The target was a DUF1330 domain-containing protein from Pseudomonadota.

Target sequence: MVAYVVVMRERSKDLSHVANYISKAQEASSRHAMTIRALRGRHEVVEGAPVETVTILEFPTYEEAQAWYHDPAYQEALQDRQKAGEYHAVIVEGV

Starting nanobody sequence: ELQLVESGGGLVQAGGSLTVSCAASGFTVSDSDMGWSRQAPGKERELVAYIFNDGLIAYEDTVKGRFTISRDNAKNTLYLQMNSLKPEDTAMYYCARFEGIFFQYAYWGQGTQVTVSG

All structures and effects described here were predicted computationally, and none was tested in an experiment.

## Trial 1: N53Y

The replacement N53Y, in the binder's CDR2, lowered predicted affinity. It exchanged a small amide for a bulky aromatic ring. Neither the starting design nor the variant could be placed reliably on the target, so no contact explained the loss. The starting design remained the parent, the best design so far and the basis for the next trial.

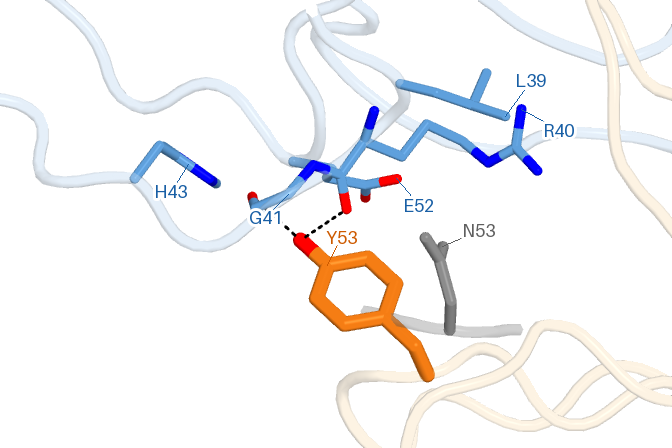
N53Y near target Leu39, Arg40 and Gly41, with the old side chain in gray, the new one in orange and target residues in blue. The close-ups each come from a single predicted structure, whose polar contacts are dashed; the text goes by what most predictions agree on, which may be fewer bonds.

## Trial 2: D33W

In CDR1, D33W gave a predicted loss. A short, negatively charged side chain became the largest aromatic one, and the binding mode stayed uncertain. Either the missing charge or the added bulk could have been responsible. The parent kept Asp33.

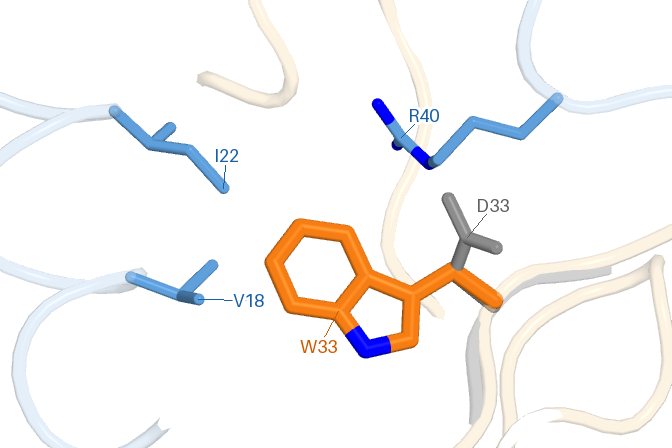
D33W beside target Val18, Ile22 and Arg40.

## Trial 3: D54N

The predicted effect of D54N, in CDR2, was negative, and it was dropped. There were still no dependable contacts to compare. Because asparagine has nearly the shape of aspartate but is neutral, the result suggested that the charge was useful.

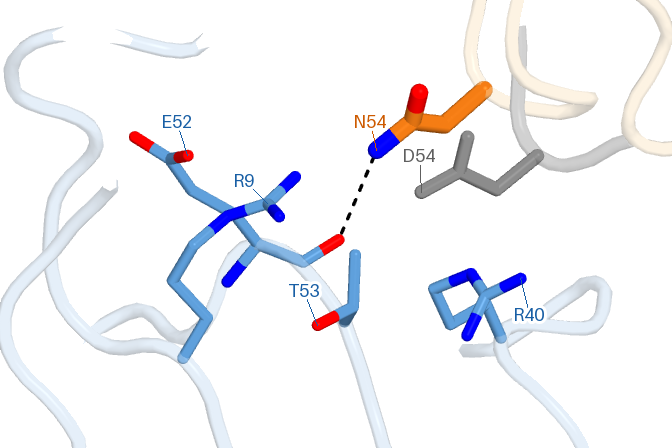
D54N with target Arg9, Arg40, Glu52 and Thr53.

## Trial 4: D54G

With D54G at the same position, predicted affinity fell. Glycine removes the side chain and makes the backbone more flexible, and without a settled model of the complex these effects could not be separated. The parent was unchanged.

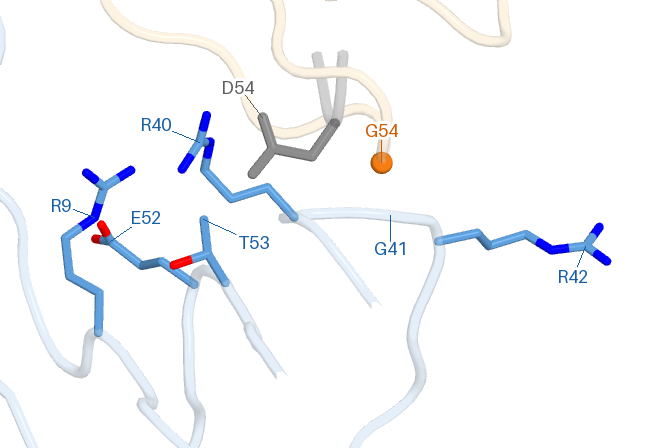
D54G near target Arg9, Arg40 and Arg42.

## Trial 5: D54Y

D54Y brought a predicted loss, with the binder's placement again unresolved. A similar-sized, a smaller and a larger residue had now all fared worse than binder Asp54, which was retained. All three lacked its negative charge, the simplest candidate for a shared cause.

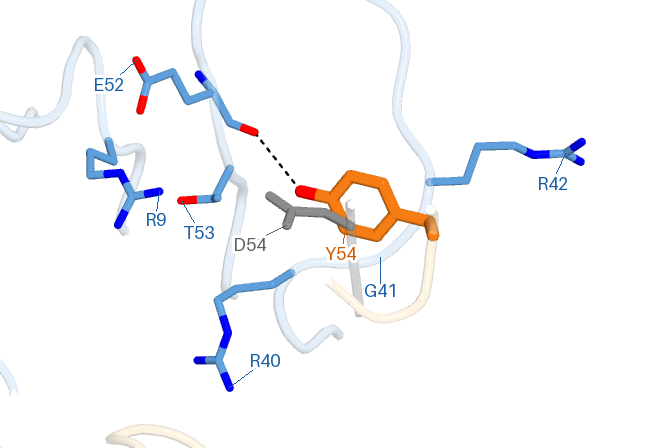
D54Y near target Arg9, Arg40 and Arg42.

## Trial 6: N53E

Predicted affinity fell with N53E in CDR2. Glutamate is longer than asparagine, carries a charge and lacks the amide's ability to donate hydrogen bonds. The modelled complexes were too uncertain to show which difference mattered, and the parent kept Asn53.

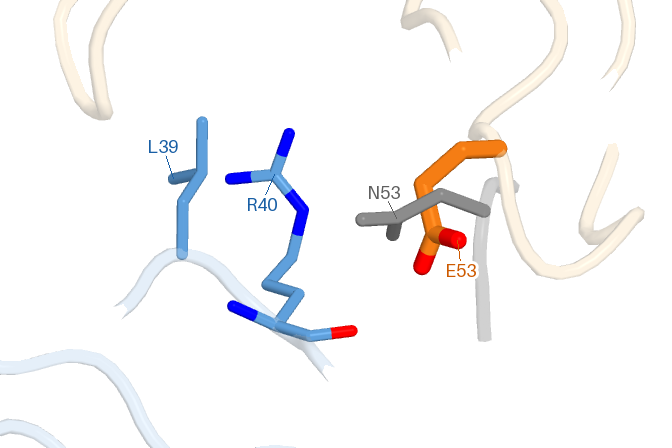
N53E beside target Leu39 and Arg40.

## Trial 7: L56R

The CDR2 replacement L56R had a negative predicted effect and was set aside. A long, positively charged side chain took the place of a hydrophobic one. The position may have preferred nonpolar chemistry, although neither design offered trustworthy contacts to support that reading.

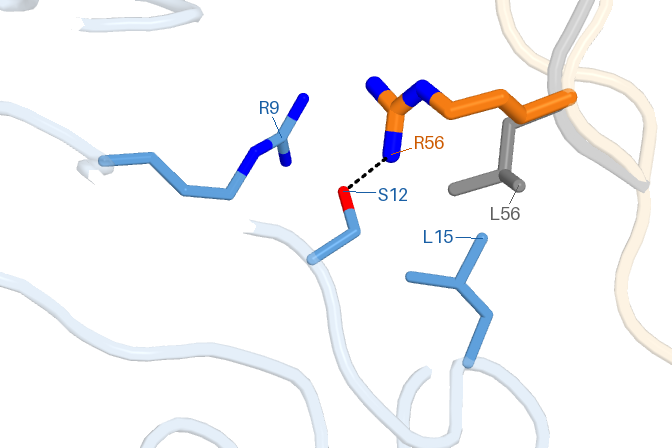
L56R with target Arg9, Ser12 and Leu15, the old binder superimposed on the new pose.

## Trial 8: I101A

In CDR3, I101A produced a predicted gain. Whereas the parent had no well-defined position on the target, the variant settled into one, with binder Ala101 against Ile36 on a target strand. The branched isoleucine may have been too large to let the loop sit there, while alanine's methyl group could fit and still make a nonpolar contact. This variant became the parent.

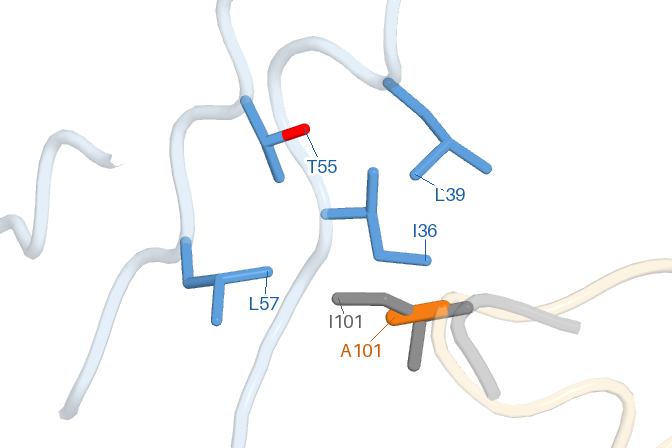
I101A among target Ile36, Leu39, Thr55 and Leu57.

## Trial 9: Y50M

Y50M, in CDR2, lowered predicted affinity relative to the new parent. Binder Tyr50 had rested against Ala19 and Ile22 on a target helix, and with methionine the binding mode became uncertain again. A flexible hydrophobic chain was apparently no substitute for the ring and its polar hydroxyl. The replacement was discarded.

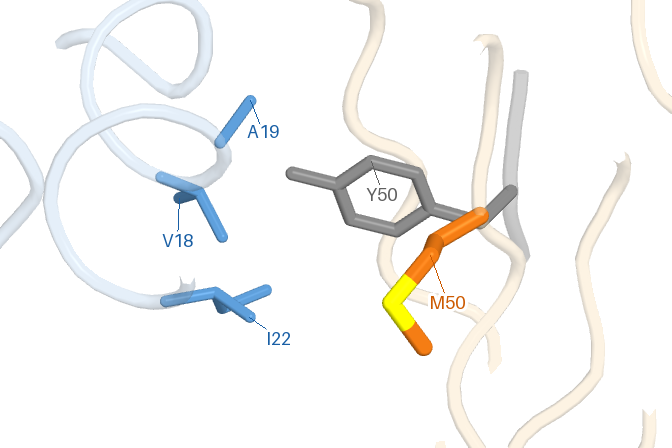
Y50M beside target Val18, Ala19 and Ile22.

## Trial 10: Y50R

With Y50R, predicted affinity rose. Binder Arg50 kept the contact with target Ala19 but gave up the one with Ile22. Other contacts shifted too: binder Phe102 now reached target Ile22, and binder Leu56 took over from binder Ala58 against target Val18.

An aromatic ring was evidently not required. Arginine and tyrosine both combine a packing surface with a hydrogen-bonding tip, which methionine lacks, and arginine's flexibility may also have let the surrounding residues fit better. The parent now carried I101A and Y50R.

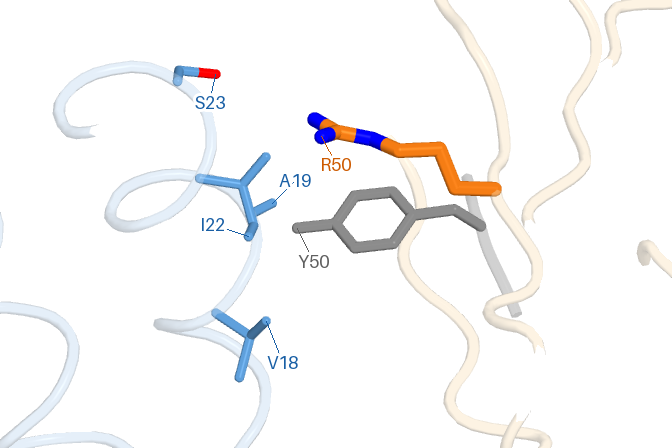
Y50R with target Val18, Ala19, Ile22 and Ser23.

## Trial 11: F98L

The predicted effect of F98L, in CDR3, was negative. Neither side chain touched the target consistently, yet binder Asp54 lost its contact with target Arg40. The phenylalanine ring may have supported the binding loops from within the nanobody in a way the smaller leucine could not. The parent kept Phe98.

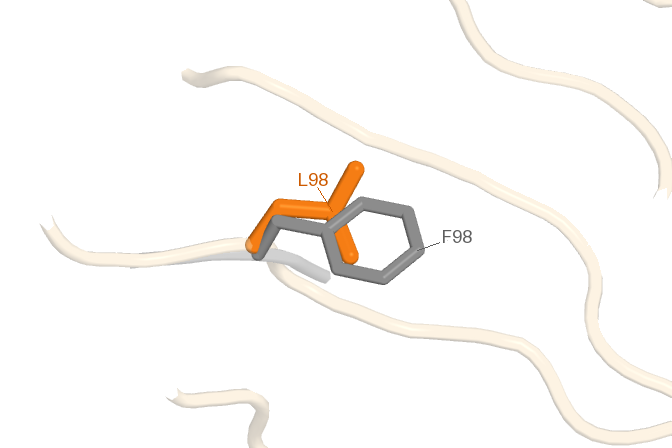
F98L in the binder, with no target residue near enough to be shown.

## Trial 12: Q104N

Q104N, also in CDR3, caused a large predicted loss and was rejected. Asparagine carries the same amide on a chain one carbon shorter, and like glutamine it lay against target Gln26. The contact between binder Asp54 and target Arg40 disappeared, but that had also happened in the milder loss with F98L. The contacts therefore did not explain the size of the effect.

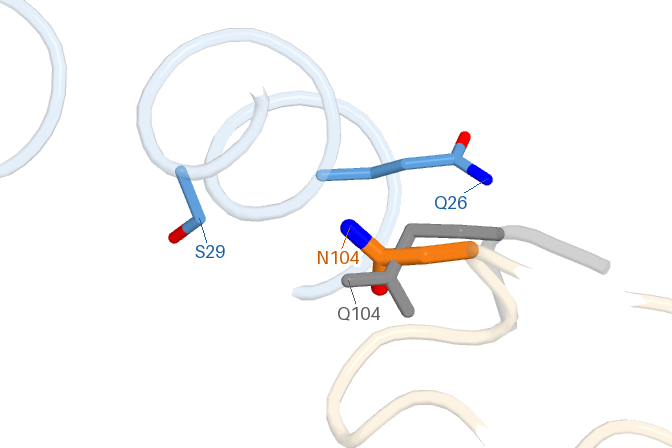
Q104N beside target Gln26 and Ser29.

## Trial 13: L56H

Predicted affinity fell sharply with L56H in CDR2. Binder Leu56 had nestled against target Leu15 and Val18, a hydrophobic helical patch, whereas the histidine variant could not be positioned reliably. Together with L56R, this suggested that the patch suited an aliphatic side chain better than a polar or charged one. Leucine stayed.

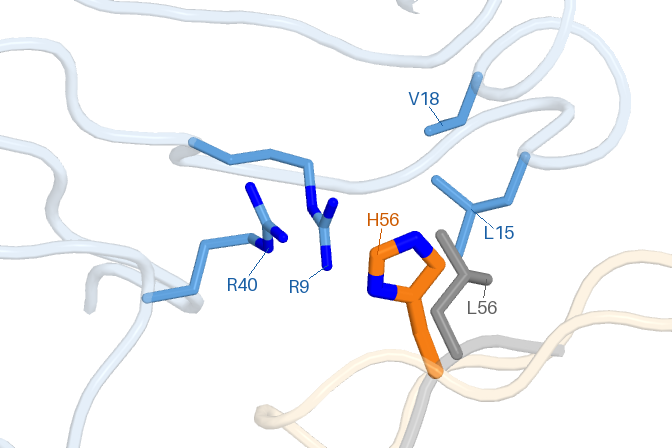
L56H among target Arg9, Leu15, Val18 and Arg40.

## Trial 14: N53Y

Tried again on the current parent, N53Y gave a large predicted loss. Binder Asn53 had formed hydrogen bonds to the backbone of target Leu39 and to target Arg40, while also lying against that arginine. With tyrosine, no clear binding mode remained. The compact amide probably met a hydrogen-bonding geometry that neither tyrosine nor, earlier, glutamate could match, and it was retained.

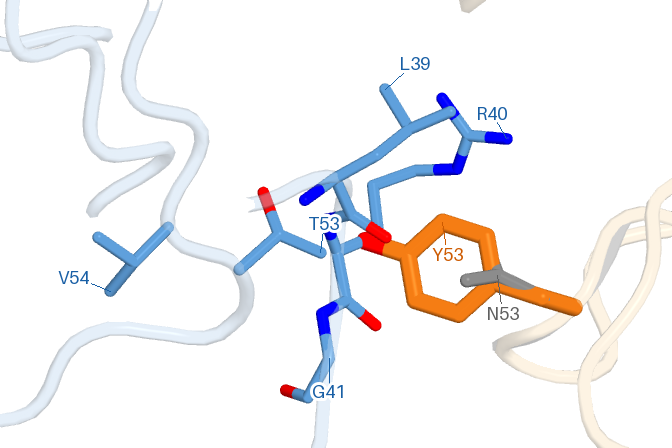
N53Y near target Leu39, Arg40 and Gly41, the variant superimposed on the parent's pose.

## Trial 15: A101Y

The CDR3 replacement A101Y had a strongly negative predicted effect. Alanine had sat against target Ile36, but the tyrosine variant had no dependable placement. Both isoleucine and tyrosine had now done worse than alanine, pointing to limited room beside this target strand. The parent kept Ala101.

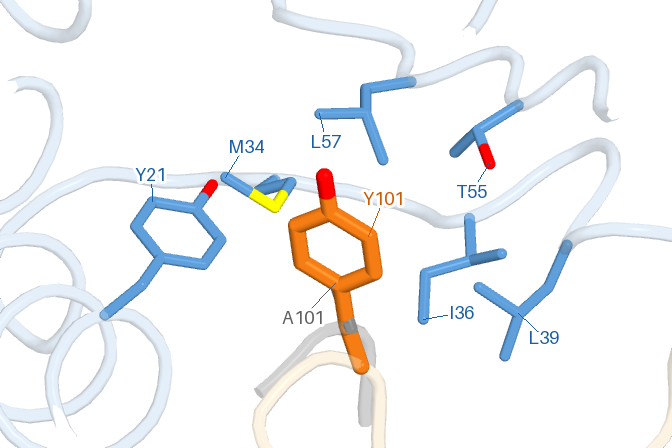
A101Y among target Tyr21, Met34, Ile36, Leu39 and Leu57.

## Trial 16: F102M

F102M, at the next CDR3 position, made predicted affinity fall steeply. Binder Phe102 had touched target Tyr21, Ile22, Ala25, Gln26, Ser29, Met34 and Trp68, and had made a backbone hydrogen bond to Gln26. Methionine left the complex poorly defined. Although hydrophobic, it is slimmer and more flexible, and probably could not fill this site as the flat ring did. The parent was unchanged.

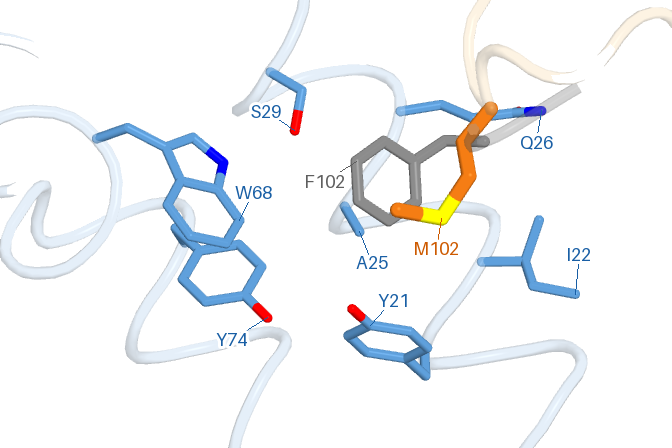
F102M with target Tyr21, Ile22, Ala25, Gln26 and Trp68.

## Trial 17: F52L

In CDR2, F52L gave a predicted gain and was kept. Binder Phe52 had contacted target Val18, Ile22 and Arg40, and leucine retained Ile22 and Arg40. Meanwhile, binder Gln104 moved from target Gln26 to Ser30, and binder Phe102 lost its contact with target Ile22. The smaller hydrophobic residue may have allowed the loops to seat more comfortably, but the contacts alone did not account for the gain.

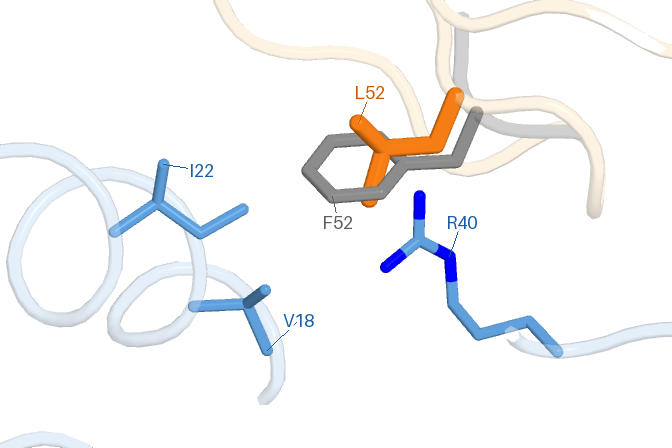
F52L beside target Val18, Ile22 and Arg40.

## The resulting design and the target's preferences

The best design combined Y50R, F52L and I101A. Its predicted affinity was far above that of the start, and its interface was modelled with confidence.

Final nanobody sequence: ELQLVESGGGLVQAGGSLTVSCAASGFTVSDSDMGWSRQAPGKERELVARILNDGLIAYEDTVKGRFTISRDNAKNTLYLQMNSLKPEDTAMYYCARFEGAFFQYAYWGQGTQVTVSG

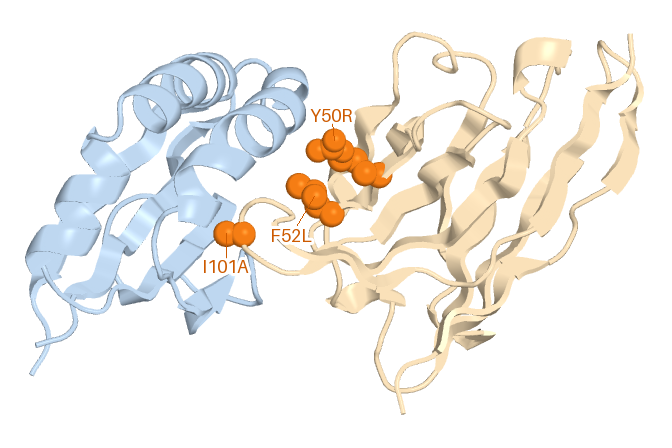
The whole final complex, with the target in pale blue, the binder in pale orange and the side chains that differ from the start as orange spheres.

The predictions favored a binder that joined hydrophobic packing on the target's helices to polar recognition around target Arg40. In CDR3, they called for an aromatic ring at position 102, set among target residues including Tyr21, Ala25, Met34 and Trp68, and a small side chain at 101 against target Ile36. Binder Phe103 covered target Ile22 and, like Phe102, made a backbone hydrogen bond to target Gln26. At binder position 104, glutamine was preferred to the shorter asparagine.

Around target Arg40, the favored side chains were short and polar or acidic. In the final model, binder Asp33 formed a salt bridge with that arginine, binder Asp54 lay against it, and binder Asn53 hydrogen-bonded to it and to the target's Leu39 backbone. This arrangement offered a plausible reason for the early losses at those positions. Leucine suited binder positions 52 and 56, the first facing target Ile22 and Arg40 and the second target Leu15 and Val18. Binder position 50 did best with arginine, which in the final complex touched target Ala19 and hydrogen-bonded to target Ser23.

On the binder, the predictions argued against bulk at 101, larger residues at 53, removal of the acids at 33 and 54, polar residues at 56, and methionine at 50 or 102. They also favored keeping Phe98, even though it made no lasting contact with the target when it was examined.